A tyrosine on one helix, with a lysine and a threonine about a turn away, marked the site on this target, a helix-turn-helix transcriptional regulator from Chloroflexota. The binder was a nanobody, and both chains are numbered sequentially. Every structure and outcome described here was computed by a structure prediction model, and none was measured at the bench.

The target sequence was: MILKNRLAELMAEYGRKTGNRLTQDDLSQETKVAQSTISAYVTNKVRRYDARIVETFLEFFGCNVTEFFVLDEGIAEDRQDEENGHRPQRVSQGQNA

The starting nanobody was: QVQLQESGGGLVQAGGSLRLSCAASGRTSSNFAIGWFRQAPGKEREFVTAIYGSLGWTNYADSVKGRFTISRDNAKNTAYLQMNSLKPEDTAVYYCAGARGLSGDDPDDYEYWGQGTQVTVSS

Computed backbone of the complex, before any changes:
């Protein structure tokens, strides 16, 4: 399982509900979180989460931790961790594992 | 835990103006959304406008664009609805609504509601 965040999805929902596209720069201005950090969240390249930054996003979107984070049961990706977790072997004989 | 109180409704002639206020008390966040909805007799409650976040982004129903303006005074925790060029079809009870979460033009997105203020536009 891989921990991922839903910042991109939350930004899109904010835009849909308000009728105004929320850019990474807009979010940076609103939250005082650097745009490069927001980009890393949006692309799920963050390997270590800063609690203050996470709390800032929870407050901005008015969401719970469970709405912000998701456990992805898919293949372990090449993240910028020290070591990727070993993926389960791709099972060509088992379509639904 | 948040209470909303509307004021400023009344009777006005067509073409006139009114300004509604929505004072929020209790604990709000910097991204607390304030919306205005209205309901005329025999009609469903409809979205009028909302203001979101400290960016001051706004959304307006097509029927009020160019005539109504929403604004917010964060120091007073109060939102304002300036209604210009009023028409008889603007006659309704106007409700202030508030939300901490993601909200749009759907009344079900809003957690807190005022009691409403009557706006009557005579021809």
């Amino acid at each position: 399982m891989i921990l991922k965040n839903r910042l991109a999805e939350l930004m899109a929902e904010y835009g849909r509900k308000t009728g105004n596209r929320l850019t990474q720069d807009d979010l940076s201005q609103e939250t005082k979180v650097a745009q490069s950090t927001i980009s890393a969240y949006v692309t799920n390249k963050v390997r270590r989460y800063d609690a203050r930054i996470v709390e800032t996003f929870l407050e901005f979107f008015g969401c719970n931790v469970t709405e912000f984070f998701v456990l992805d049961e898919g293949i372990a990706e090449d993240r910028q961790d020290e070591e990727n977790g070993h993926r389960p072997q791709r099972v060509s004989q088992g379509q639904n594992a | 835990q948040v209470q909303l109180q509307e004021s400023g409704g009344g009777l006005v002639q067509a073409g006139g103006s009114l300004r509604l206020s929505c004072a929020a008390s209790g604990r709000t966040s910097s991204n607390f959304a304030i919306g205005w909805f209205r309901q005329a007799p025999g009609k469903e409650r409809e979205f009028v406008t909302a203001i979101y976040g400290s960016l001051g982004w706004t959304n307006y129903a097509d029927s009020v664009k160019g005539r109504f303006t929403i604004s917010r005074d964060n120091a007073k925790n109060t939102a304002y609805l300036q209604m210009n060029s009023l028409k008889p079809e603007d006659t309704a009870v106007y409700y202030c609504a508030g939300a901490r979460g993601l909200s749009g033009d759907d009344p079900d997105d809003y957690e807190y509601w005022g009691q409403g203020t009557q706006v009557t536009v005579s021809s």

The tyrosine, target Y14, initially lay against binder W57 in CDR2 and L102 in CDR3. CDR2 also reached target T18, N20, D26 and E30, while CDR1 met target F60, and binder D109 formed a salt bridge with target K17. Each mutant was made from, and compared with, the best design so far, termed the parent.

Relative to the parent, the mutant carrying Y52I and G104E showed a predicted loss of affinity. Y52 in CDR2 had rested on target T18, and G104 in CDR3 had grazed target K17. The mutant could not be placed reliably, and the two effects could not be separated.

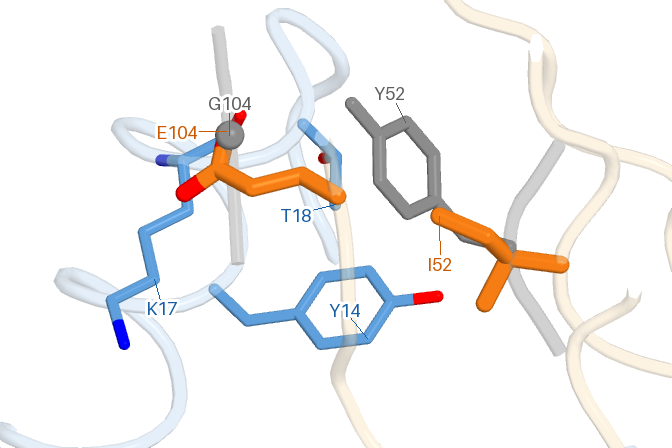
Y52I and G104E near target Y14, K17 and T18, with old side chains gray, new ones orange and target residues blue. Only one of the repeated predictions is pictured each time, with dashes for its possible hydrogen bonds; only those that persist from model to model count as bonds in the text.

According to the model, S103E likely diminished binding. This CDR3 serine had only brushed target K17 and T18. Although glutamate might have paired with the lysine, no dependable binding mode emerged, perhaps because the larger side chain did not fit.

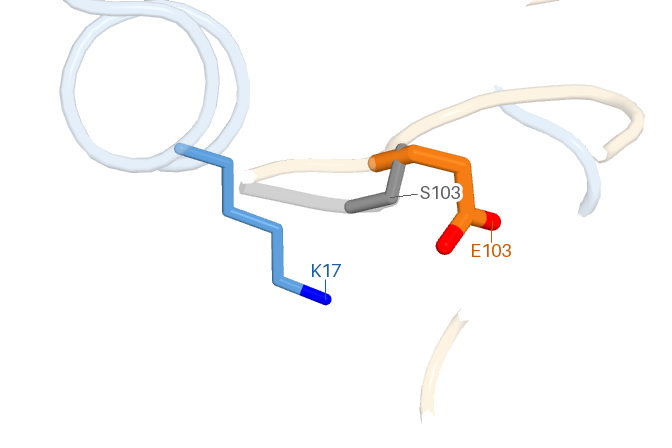
S103E beside target K17.

S54H with G104D produced weaker predicted binding. S54 in CDR2 had hydrogen-bonded to target E30 through both backbone and side chain, and G104 had lain at the edge of target K17. The mutant's position was too uncertain to implicate either change.

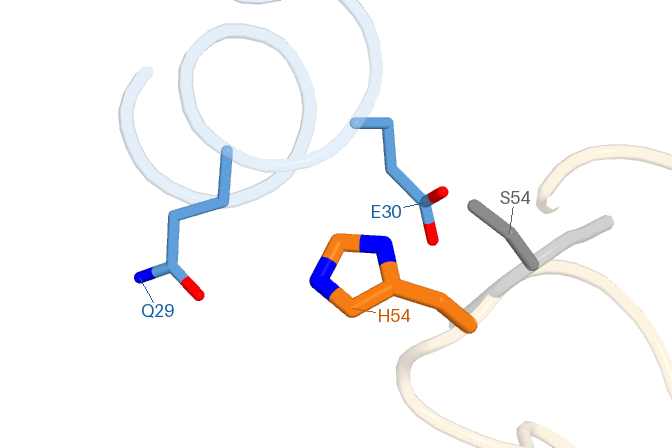
S54H near target Q29 and E30.

Compared with the parent, the binder carrying L102I gained predicted affinity, and it became the new parent. Like leucine, isoleucine nestled among target E13, Y14, K17 and F61. A backbone hydrogen bond to target F61 also appeared, and binder D109 settled against target K17. Branching nearer the backbone may have suited this partly aromatic pocket.

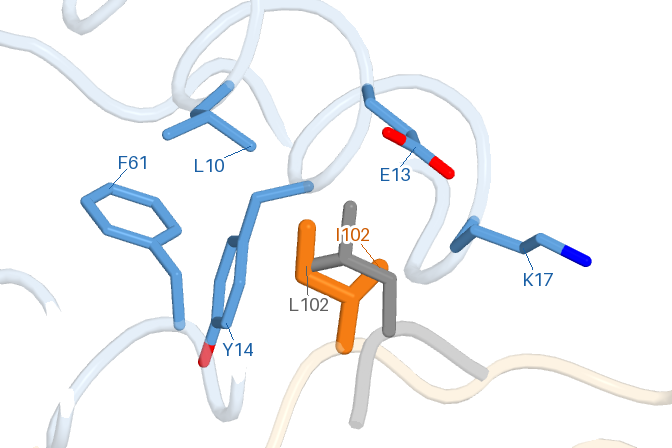
L102I among target L10, E13, Y14, K17 and F61.

The model indicated that G104A likely weakened binding severely. Glycine had scarcely met target K17, yet one added methyl group left no reliable complex. CDR3 may have needed either the space or a backbone conformation that glycine adopts readily.

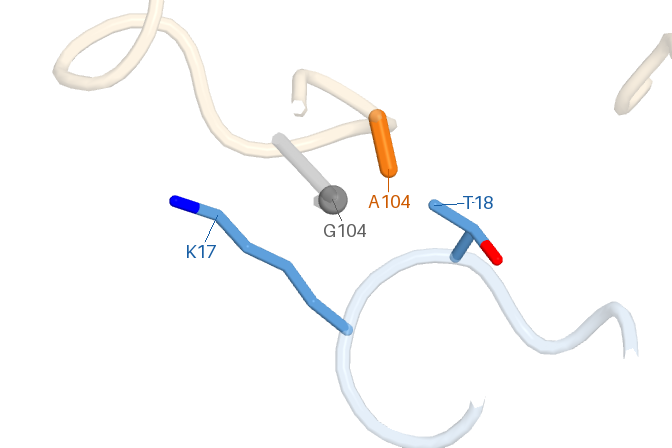
G104A near target K17 and T18.

N59I with S103N gave much weaker predicted binding. N59 in CDR2 had skimmed target T18, and S103 had skimmed both T18 and K17. The model could not settle on a complex, and such marginal contacts did not explain the size of the loss.

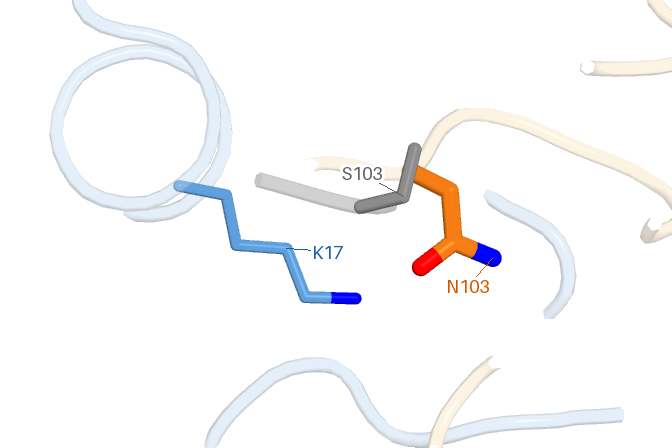
S103N beside target K17.

Against the parent, the mutant with N31I and G53T lost predicted affinity. N31 in CDR1 had hydrogen-bonded to target Y14 and the F60 backbone, while G53 in CDR2 had lain just within reach of target Y14 and E30. Neither replacement kept a stable contact. Binder F32 now met target Y14, but binder S54 and L55 lost their hydrogen bonds to target E30, suggesting a displaced CDR2.

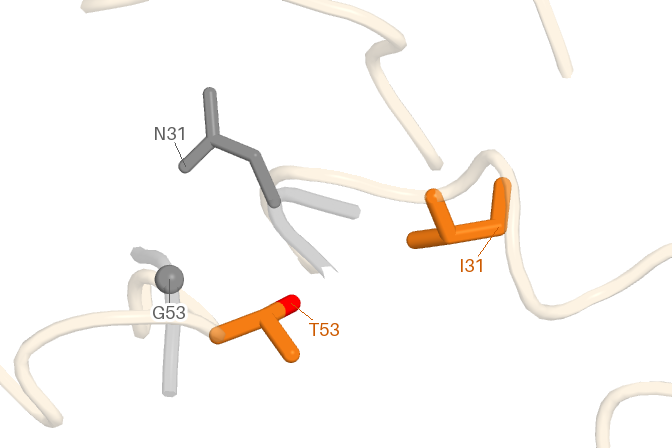
N31I and G53T, with the parent laid onto the new pose and no target residue close enough to draw.

By the model's account, Y52N likely reduced binding. Where tyrosine had covered target T18, the shorter asparagine hardly reached T18 or Y14. Binder I102 also lost target E13 and F61, so the ring may have helped seat CDR3.

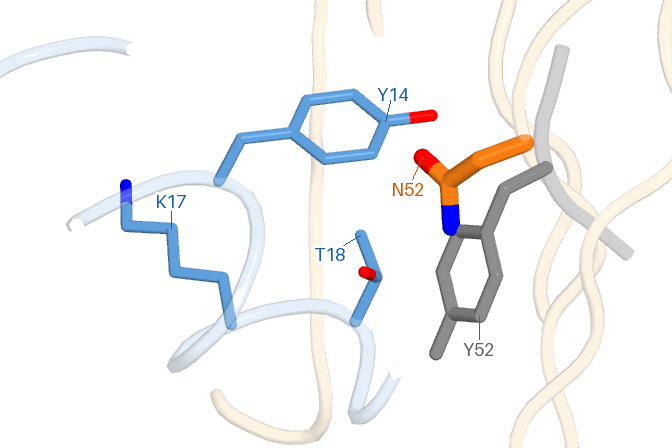
Y52N near target Y14, K17 and T18.

L55K left predicted binding essentially unaltered, and the parent was retained. This CDR2 leucine had lain against target D26 and E30. Lysine formed a salt bridge with D26 and kept the backbone bond to E30, so the charge pair apparently just offset the lost nonpolar contact.

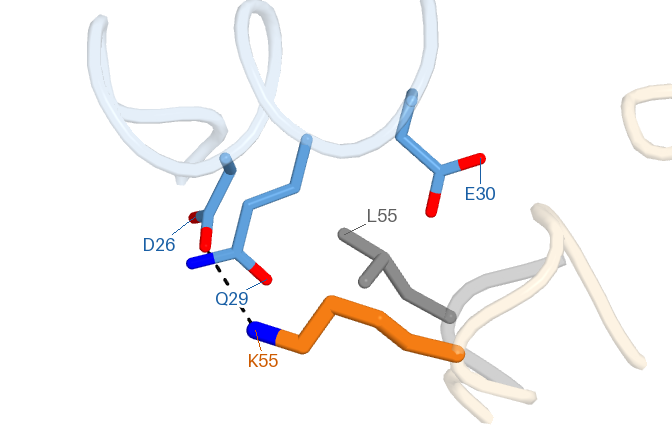
L55K near target D26, Q29 and E30, with the parent laid onto the new pose.

In comparison with the parent, the binder carrying Y52N and S54N showed lower predicted affinity. N52 still met target T18, but N54 kept only the backbone bond to target E30, and binder N31 lost its bond to target Y14. Since Y52N had been unfavorable alone, the contribution of S54N remained unclear.

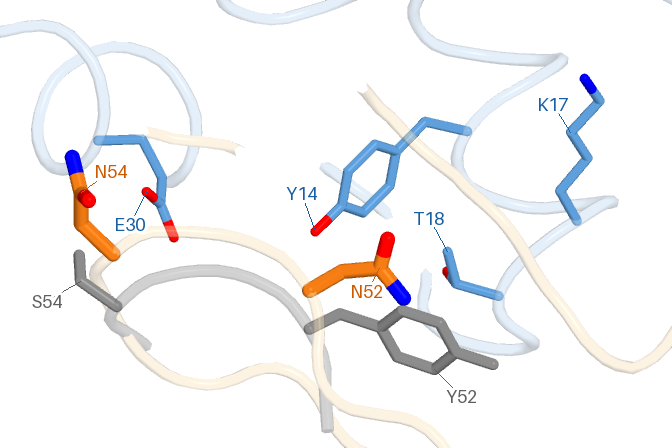
Y52N and S54N near target Y14, K17, T18 and E30.

The model suggested that G104V with D109M greatly diminished binding. Methionine could not replace the salt bridge from CDR3 to target K17, and valine added bulk where even alanine had been poorly tolerated. Either could have accounted for the absence of a well-defined complex.

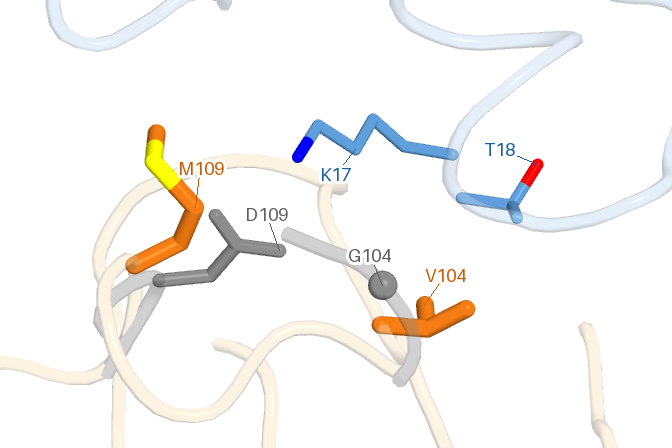
G104V and D109M near target K17 and T18, with the mutant laid onto the parent's pose.

N31Y produced tighter predicted binding and was carried forward. Tyrosine gave up the asparagine's hydrogen bonds to target Y14 and F60, bonded instead to the target E30 backbone, and lay across E59 as well as F60. A broad ring with a polar tip plausibly suited this mixed surface.

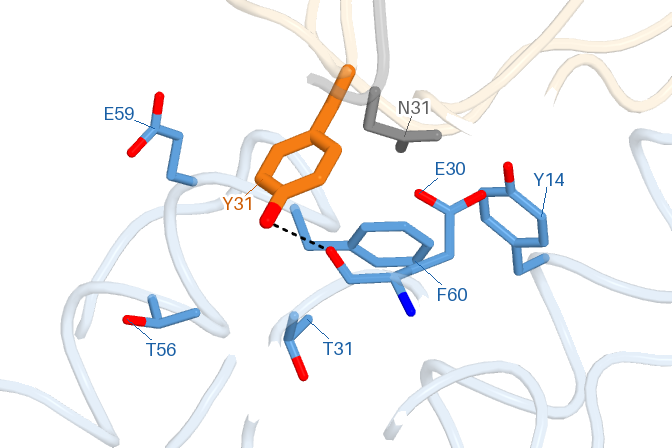
N31Y near target Y14, E30, E59 and F60.

Relative to this parent, the S54D mutant showed a large predicted loss of affinity. The backbone bond to target E30 survived, but the side-chain bond did not, and binder L55 and T58 lost their contacts with target Q29 and N20, respectively. Repulsion between the neighboring carboxylates was a likely cause.

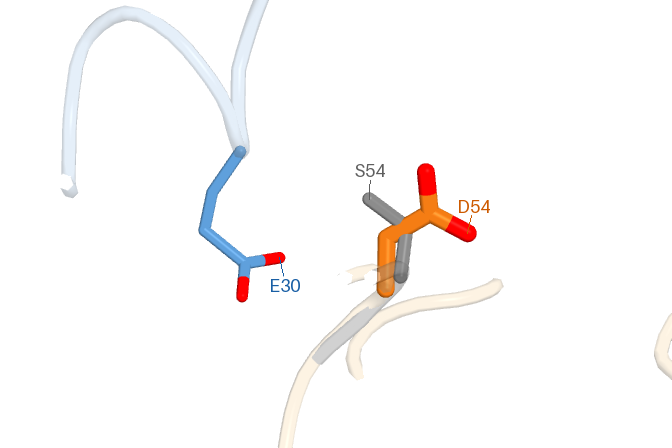
S54D beside target E30.

In the model, the reversion I102L likely lessened binding. Leucine retained target E13, Y14 and F61 but no longer lay against K17. The backbone bond to F61 persisted, which suggested that isoleucine's advantage came from its shape rather than that bond.

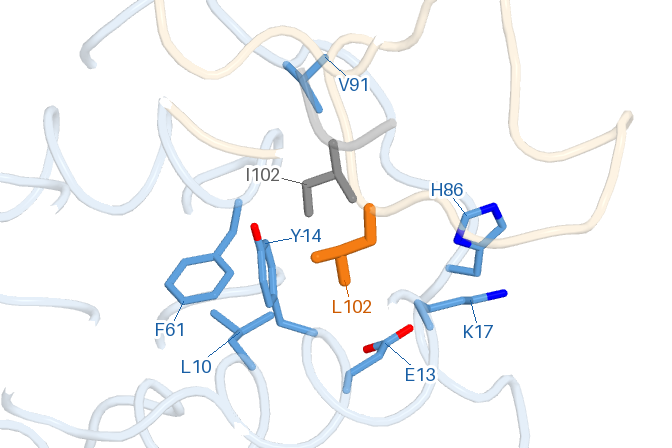
I102L among target L10, E13, Y14, K17 and F61.

S54I with W57F yielded tighter predicted binding, and both changes entered the parent. I54 kept only the backbone bond to target E30. F57 lacked the tryptophan's hydrogen bond to E30 and its contact with target R21, but held N20, L22 and D26 and reached Y14. Binder L55 gained target D26, and binder N59 gained target T18. CDR2 may have fitted more closely, although neither change could be credited alone.

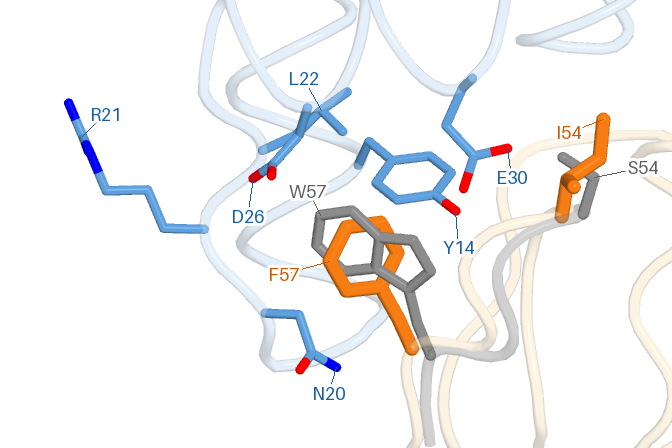
S54I and W57F near target Y14, N20, L22, D26 and E30.

Compared with the parent, the binder carrying Y52W suffered a steep fall in predicted affinity. Tryptophan kept target T18 and added both contact and a hydrogen bond with Y14. However, binder F57 lost target Y14, and binder L55 lost target D26 and Q29, as though the larger ring had crowded its neighbors away.

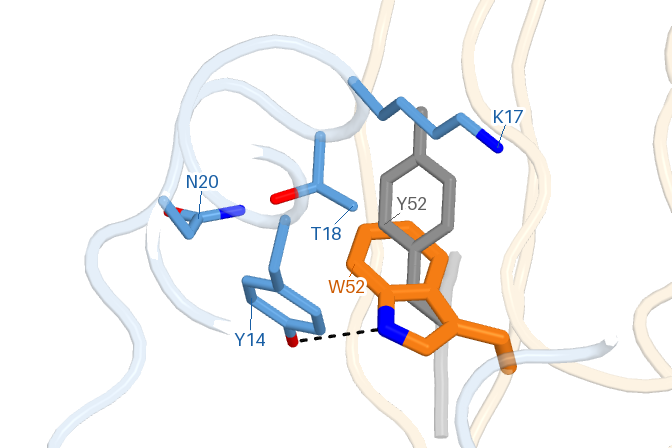
Y52W near target Y14, K17, T18 and N20.

From the model's estimate, G104D likely impaired binding substantially. Aspartate pressed against target K17, which glycine had only grazed, but formed no salt bridge. Binder I102 lost target E13 and binder F57 lost target L22, again suggesting that a side chain here disturbed the fit.

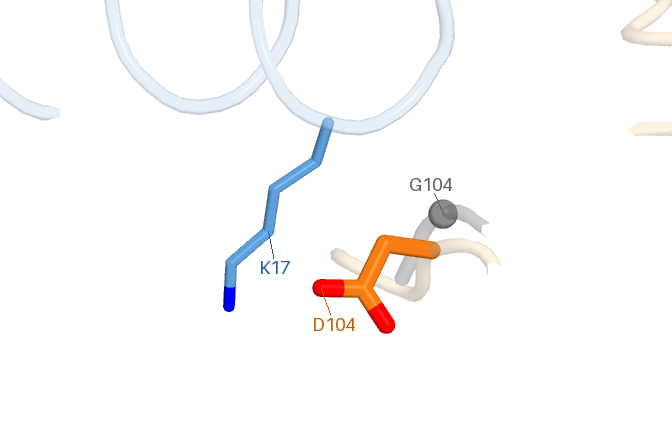
G104D beside target K17.

The best design combined N31Y, S54I, W57F and L102I. Its interface was modelled with confidence, and it was predicted to bind far better than the starting nanobody.

Its sequence was: QVQLQESGGGLVQAGGSLRLSCAASGRTSSYFAIGWFRQAPGKEREFVTAIYGILGFTNYADSVKGRFTISRDNAKNTAYLQMNSLKPEDTAVYYCAGARGISGDDPDDYEYWGQGTQVTVSS

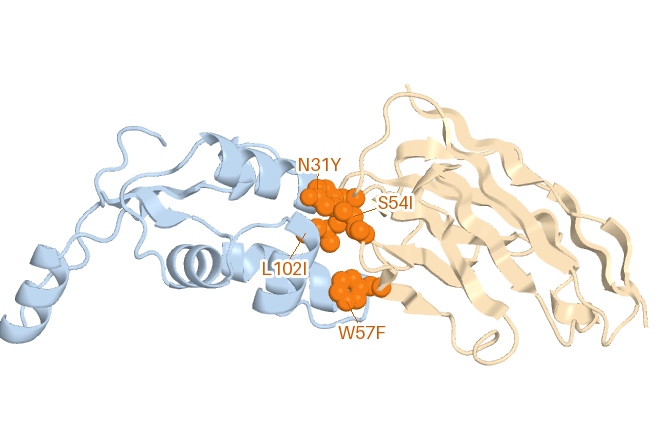
The final complex, with the target pale blue, the binder pale orange and the changed side chains as orange spheres.

Overall, the predictions favored a binder that covered the target's aromatic and nonpolar surface with closely fitted side chains. Isoleucine was preferred to leucine at binder position 102, against target Y14 and F61. Tyrosine suited position 31, over target E59 and F60, and outperformed both asparagine and tryptophan at position 52, over target T18. Phenylalanine at 57, against target Y14 and L22, was favored jointly with isoleucine at 54, while position 55 accepted leucine or lysine.

Backbone hydrogen bonds to target N20, E30 and F61 accompanied this packing, as did the salt bridge from binder D109 to target K17, although D109 was never changed alone. The predictions argued against an acid at position 54 beside target E30, glutamate at 103, and every tested replacement of G104. A new contact was of little predicted value when it came at the expense of the neighboring residues' fit.